Nanobody substitutions against an ATP-binding protein from Victivallis

Target sequence: MYKEFLFHLPNDIGKLMQLAAEIRQLKEYEDLSPKTQYVLDLALEEMATNIIKYGYDEPGTRTIEISVGFNQKDLRLVLSDDGHEFNPLEAQAPAEAGIEERDIGGMGIYLTRNLVRSMEYERKENRNVLSICIDKE

Starting nanobody, numbered sequentially along the chain: QVQLQESGGGLVQAGGSLRLSCAASGSSSSNNIMGWYRQAPGKEREFVAAIDALEVTEYADSVKGRFTISRDNAKNTVYLQMNSLKPEDTAVYYCAVKLILDGGNHYWGQGTQVTVSS

Structure prediction before any mutation:
Amino acid sequence: MYKEFLFHLPNDIGKLMQLAAEIRQLKEYEDLSPKTQYVLDLALEEMATNIIKYGYDEPGTRTIEISVGFNQKDLRLVLSDDGHEFNPLEAQAPAEAGIEERDIGGMGIYLTRNLVRSMEYERKENRNVLSICIDKE
Amino acid sequence: QVQLQESGGGLVQAGGSLRLSCAASGSSSSNNIMGWYRQAPGKEREFVAAIDALEVTEYADSVKGRFTISRDNAKNTVYLQMNSLKPEDTAVYYCAVKLILDGGNHYWGQGTQVTVSS
Repeated sequence: MYKEFLFHLPNDIGKLMQLAAEIRQLKEYEDLSPKTQYVLDLALEEMATNIIKYGYDEPGTRTIEISVGFNQKDLRLVLSDDGHEFNPLEAQAPAEAGIEERDIGGMGIYLTRNLVRSMEYERKENRNVLSICIDKE
Repeated sequence: QVQLQESGGGLVQAGGSLRLSCAASGSSSSNNIMGWYRQAPGKEREFVAAIDALEVTEYADSVKGRFTISRDNAKNTVYLQMNSLKPEDTAVYYCAVKLILDGGNHYWGQGTQVTVSS
């Protein structure tokens, strides 16, 4: 059973730092090892920025739902967006992205997949849902 | 703003070795991902290798077993040891750095030429 915290992220990269600060103030986050904190931070940034950069045609007004759940052995990060259907697990950065953006997405996705226990994607009810499990140390 | 300075490129015979270096300046944080990409004439830029702050590495399939990425966090420098070089490794090699939780900011070097002759 997870103790869950729900957050709403505007589809705006500038707001991601504010959300990260809110998550870092949780007692459950502070109780994580530095390694687990880093893995959560990396997964959050890589997956949230992918949604913001590639999920929408128009900036600014949509909200990404983010859930962070904690239990004794692991934690779960879930990102849900109503943007364009996009499965980051089966593709590199979108081909239409600029060379700089493609390269950034490639590095982050590779490293995140090696650091987390699992990542699962589904498209349901017109939303992308990406679920990430991270082992605690 | 991060500045990247690459070095170590050059001309080498097939089967030989080169070591690339890239020093990052202008950032106080080692919480970053550093990596190497390459672009051969007429081809798209492709991923070569990356390493994160925990020294977890990832390699493109085409270089596994021949290339080794490493980093020195005290110098904020990433290295690419390239062994058993083949003519198809000929490309401009670019260093890249992505800062974690810094608004998605990323930085690229100017590139260094690696040429492998048969």

All structures and binding outcomes here come from computation rather than experiment.

1. Changing the nanobody's D to Q at position 52 and G to D at 103 was predicted to impair binding. In CDR2, D52 had hydrogen-bonded to and rested against target Y38, while G103 in CDR3 had grazed target I13 and M17. The variant could not be placed reliably, leaving the cause uncertain.

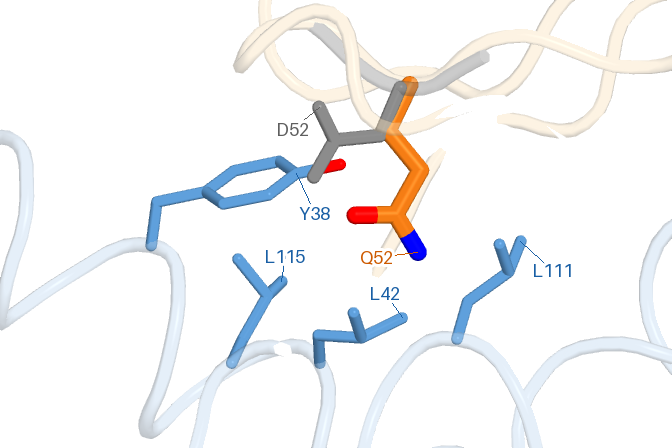
D to Q at 52 near target Y38 and L111, with the old side chain gray, the new one orange and target residues blue. In every panel, a dashed line is a polar contact in that particular model; the text follows the consensus of the predictions, so the two can differ.

2. Substituting I to L at position 51 and L to G at 54 was predicted to impair binding. I51 had made no lasting contact, but L54 had lain against target K35, Y38 and L115. No dependable structure emerged, though glycine plausibly gave up that nonpolar packing.

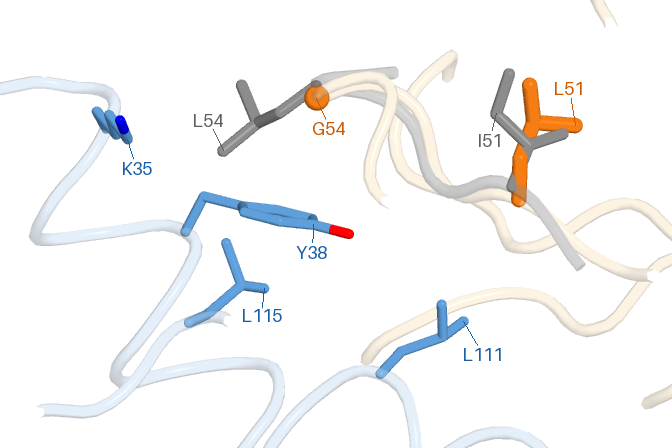
L to G at 54 and I to L at 51, with target K35, Y38 and L115.

3. N to R at position 31 with I to V at 100 was predicted to improve binding. In CDR1, R31 kept the contact with target Y38 and added a salt bridge to target D41. The smaller V100 touched target Y38 and D41 as well as L42, and the nanobody's D102 gained a backbone hydrogen bond to target E45. Either substitution may have helped, and both were carried forward.

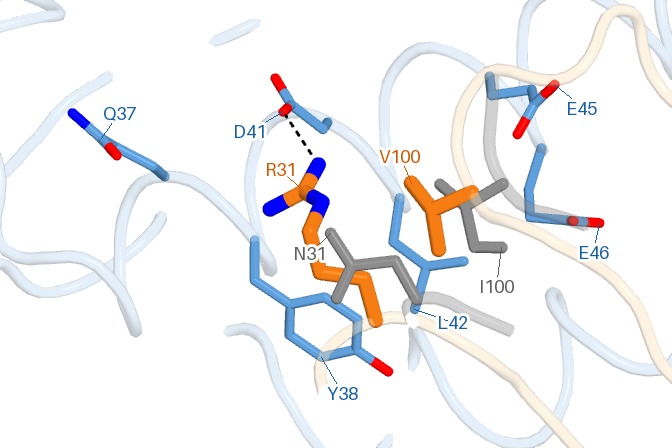
I to V at 100 and N to R at 31, with target Y38, D41 and L42.

4. A variant with I to F at position 33, L to R at 54 and V to I at 100 was predicted to impair binding severely. I33 had nestled against target L42, M107 and L111. Each new side chain was larger, so crowding was possible, but no trustworthy model was available to show it.

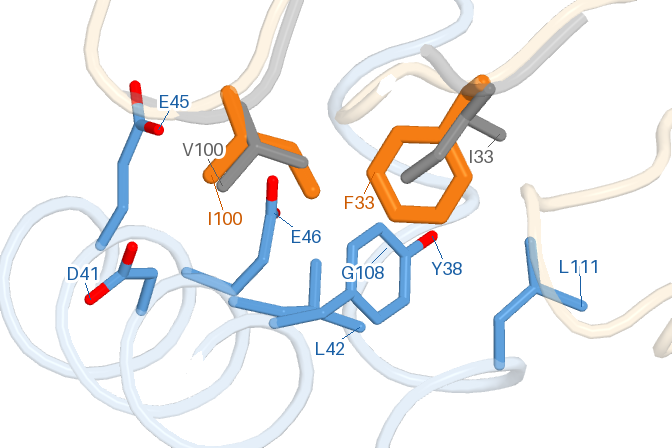
I to F at 33 and V to I at 100, with target Y38, L42 and L111.

5. Together, L to P at position 54, E to Q at 58, V to I at 100 and D to T at 102 were predicted to impair binding. P54 lost target K35, and Q58 lost a hydrogen bond to target N114. Target Y38 no longer touched nanobody residues 31 and 100 or hydrogen-bonded to D52, suggesting a loosened hold on that ring.

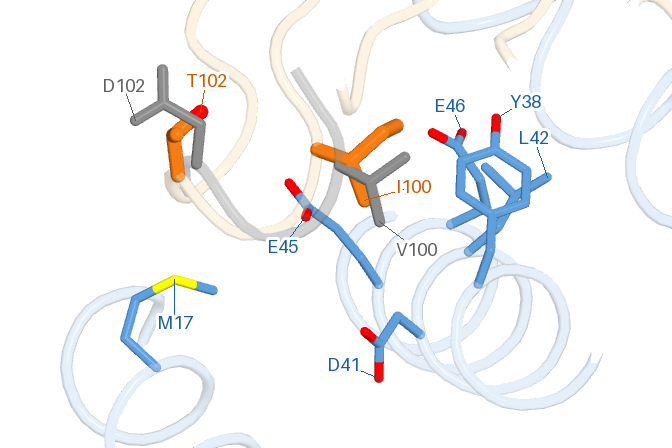
V to I at 100 and D to T at 102, with target Y38, L42 and E45.

6. The pairing of L to F at position 101 and H to R at 106 was predicted to impair binding. F101 reached target R24 and L44 but left M17. R106 gave up histidine's packing against target I104, and V100 parted from target Y38. Those losses may have outweighed the gains.

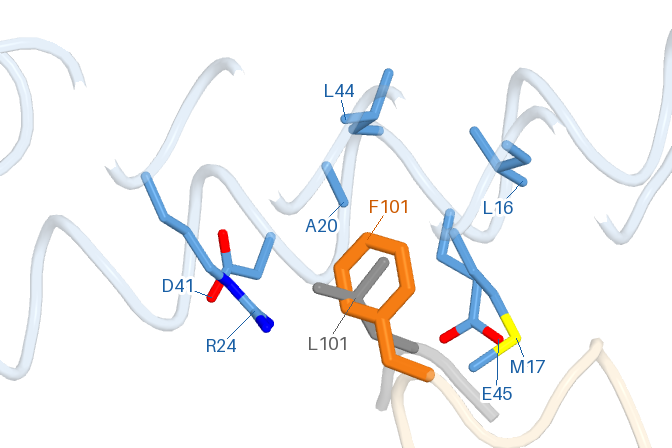
L to F at 101, with target M17, A20, R24 and L44.

7. R to T at position 31, I to G at 33, M to F at 34 and V to K at 56 were predicted to impair binding sharply. The placement was unreliable. Likely costs included R31's salt bridge, I33's nonpolar packing and V56's fit against target N114 and L115.

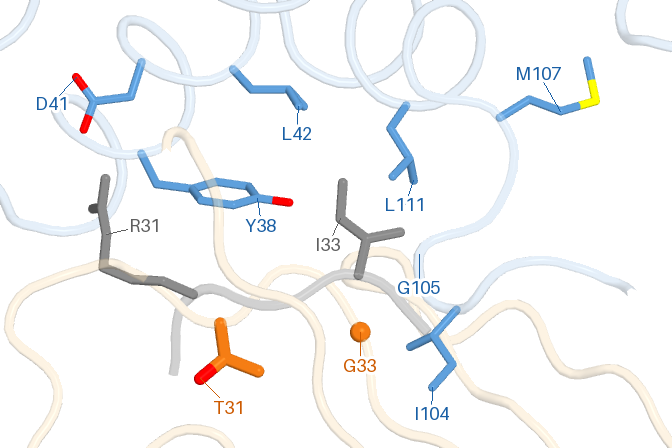
I to G at 33 and R to T at 31, with target D41, L42 and L111.

8. Combining E to I at position 58, L to F at 101 and H to R at 106 was predicted to improve binding, giving the best design so far. The nanobody shifted, and F101 spread across target L16, M17, A20, D41, L44 and E45. I58 traded a hydrogen bond to target N114 for packing against M107, while retaining Y110. Only this substitution distinguished the variant from variant 6, so I58 made the difference in this setting, perhaps because a nonpolar side chain suited the methionine and tyrosine.

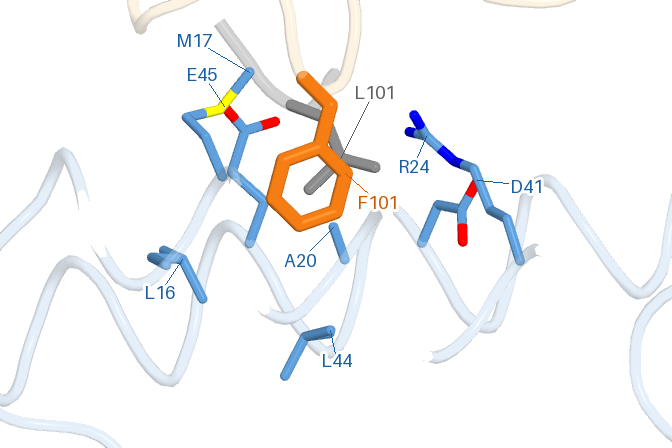
L to F at 101, with target L16, M17, A20 and L44.

9. Introducing L to F at position 99 and D to F at 102 was predicted to impair binding. F99 only brushed target E45, as leucine had, and F102 lost faint contacts with target M17 and E45. These small changes did not explain the result.

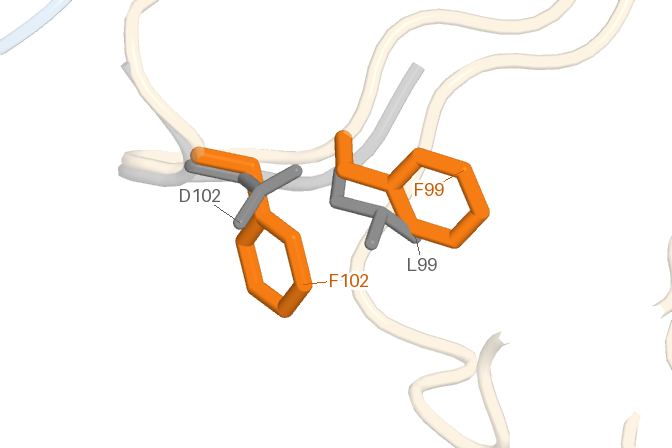
D to F at 102 and L to F at 99, with no target residue near enough to draw.

10. With R to N at position 31, D to M at 52 and G to F at 103, the variant was predicted to impair binding greatly. The nanobody moved, and F103 settled against target I13, L16, M17 and E45. However, the salt bridge to target D41 and D52's hydrogen bond to target Y38 vanished, and the added packing apparently could not compensate.

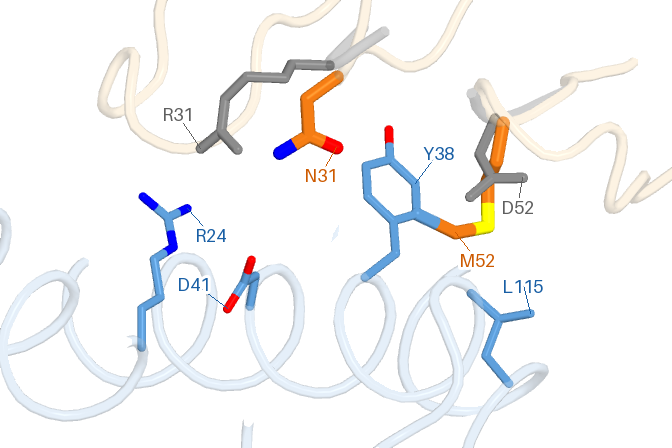
D to M at 52 and R to N at 31 near target Y38 and D41, with the old nanobody overlaid on the new pose.

11. N to K at position 32 and I to L at 33 were predicted to impair binding substantially. K32 lost a marginal contact with target Y38, while L33 still touched target L111. The contacts offered little explanation for so large a drop.

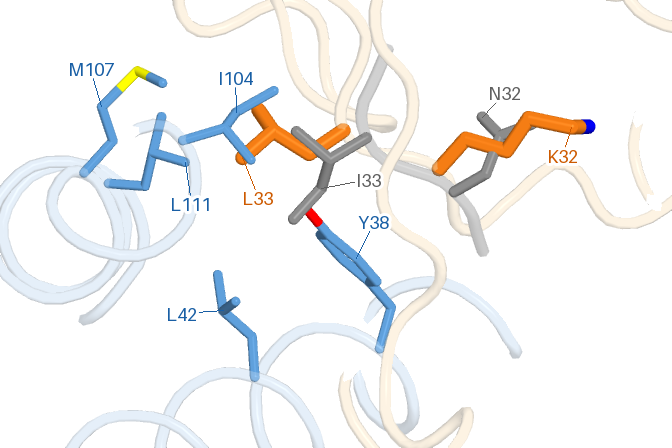
I to L at 33 and N to K at 32, with target Y38, L42 and L111.

12. The substitutions R to K at position 31, N to W at 32, I to M at 58 and F to V at 101 were predicted to impair binding strongly. M58 kept isoleucine's partners, but K31 made no salt bridge and W32 found no steady contact. V101 lost target L16, M17, A20 and L44, probably because valine was too short. New backbone hydrogen bonds to target E45 did not make up for the losses.

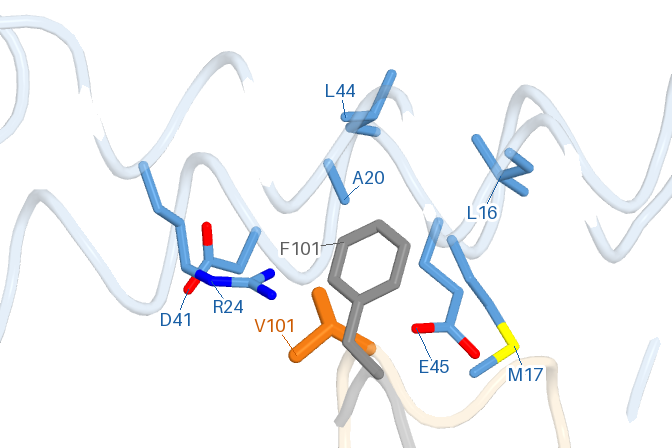
F to V at 101, with target L16, M17, A20 and L44.

13. A to P at position 53, G to R at 104 and N to D at 105 were predicted to leave binding about the same. P53 still touched target Y38 but lost a backbone hydrogen bond, while R104 and D105 found no lasting partners. A new salt bridge from the nanobody's K98 to target E45 may have offset the loss. The variant was not kept.

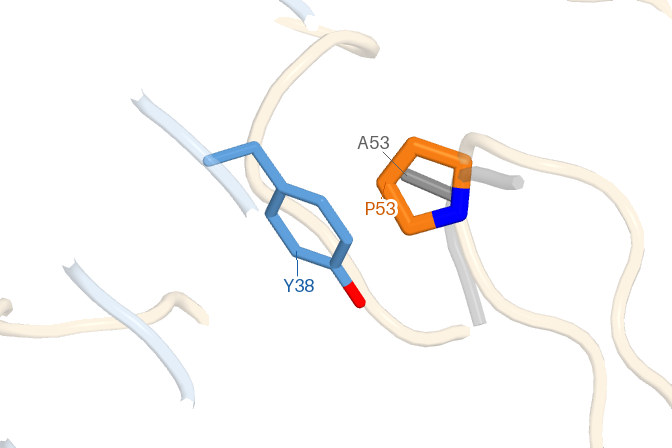
A to P at 53, beside target Y38.

14. Changing F to K at position 101 and G to A at 104 was predicted to impair binding. K101 retained the backbone hydrogen bond to target E45 but none of the ring's packing, suggesting that lysine suited this partly nonpolar patch poorly. A104 lost a slight touch on target E45.

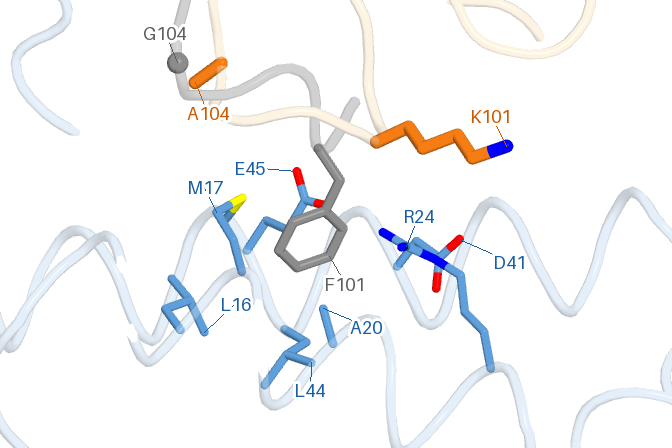
F to K at 101 and G to A at 104, with target M17, A20 and E45.

15. S to D at position 30, A to L at 50, V to T at 56 and F to L at 101 were predicted to impair binding. L50 gained packing on target M107 and L111, but T56 lost target N114 and L115, and L101 lost target L16 and L44. The nanobody's I58 also left target M107, so thinner packing overall was a plausible cause.

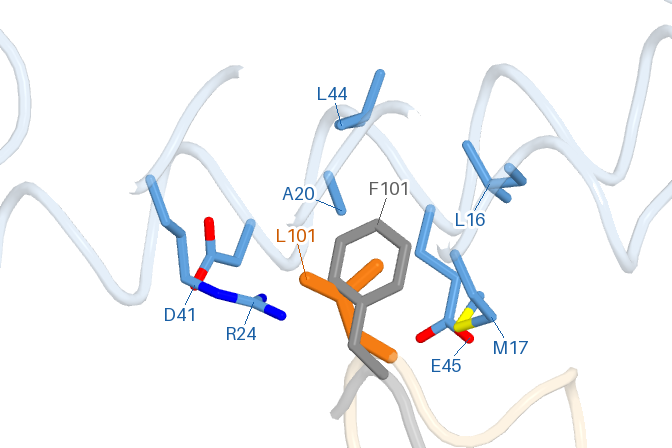
F to L at 101, with target L16, M17, A20 and L44.

16. I to N at position 33 alongside F to I at 101 was predicted to impair binding drastically. No credible pose resulted. A polar side chain facing target L111 and the missing aromatic ring could each have contributed.

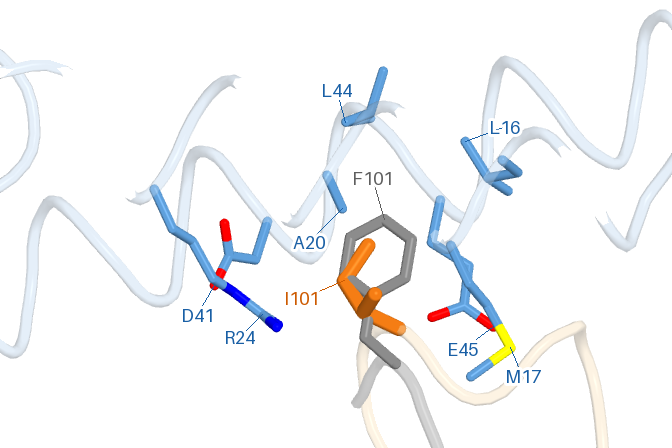
F to I at 101, with target L16, M17, A20 and L44.

17. S to D at position 28, K to R at 98, L to I at 99 and G to R at 104 were predicted to improve binding, and were kept. K98 had paired with target E46 alone, whereas R98 and R104 each formed salt bridges with both E45 and E46. D28 and I99 made no steady contact. Charge pairing was the likely benefit, though R104 had found no partner in variant 13 and may have depended on the accompanying substitutions.

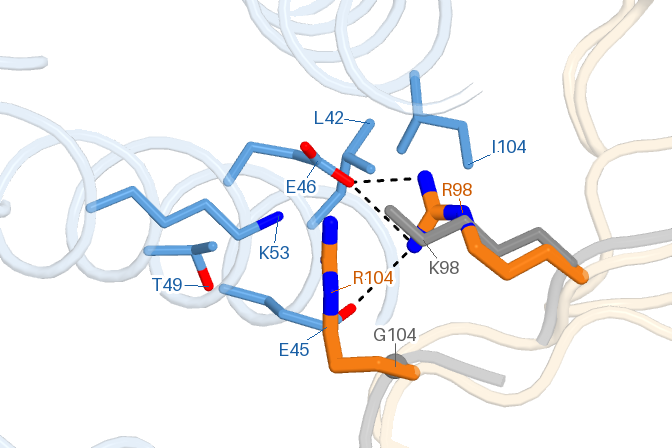
G to R at 104 and K to R at 98, with target E45 and E46.

Variant 17 was the best overall, with a confidently modelled interface and far better predicted binding than the starting nanobody.

Final sequence: QVQLQESGGGLVQAGGSLRLSCAASGSDSSRNIMGWYRQAPGKEREFVAAIDALEVTIYADSVKGRFTISRDNAKNTVYLQMNSLKPEDTAVYYCAVRIVFDGRNRYWGQGTQVTVSS

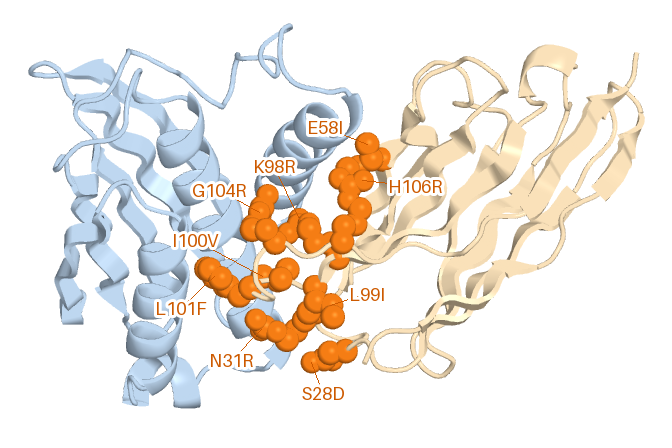
The final complex, with the target pale blue, the nanobody pale orange and side chains that differ from the start as orange spheres.

The predictions favored positive charge facing the target's acidic residues: nanobody R31 at D41, despite the nearby target R24, and R98 and R104 at E45 and E46. They favored a hydrogen bond from nanobody D52 to target Y38, with L54 and V100 packed around that ring. Nonpolar I33, F47, V56 and I58 covered the target's M107, Y110, L111 and L115 region. With I58 present, the large aromatic F101 was favored against target L16, M17, A20 and L44.

The predictions argued against replacing I33, D52 or L54, shortening R31, putting a smaller or charged residue at 101, or adding aromatic rings where they met nothing. Because the substitutions came in groups, these position-by-position preferences remained inferences.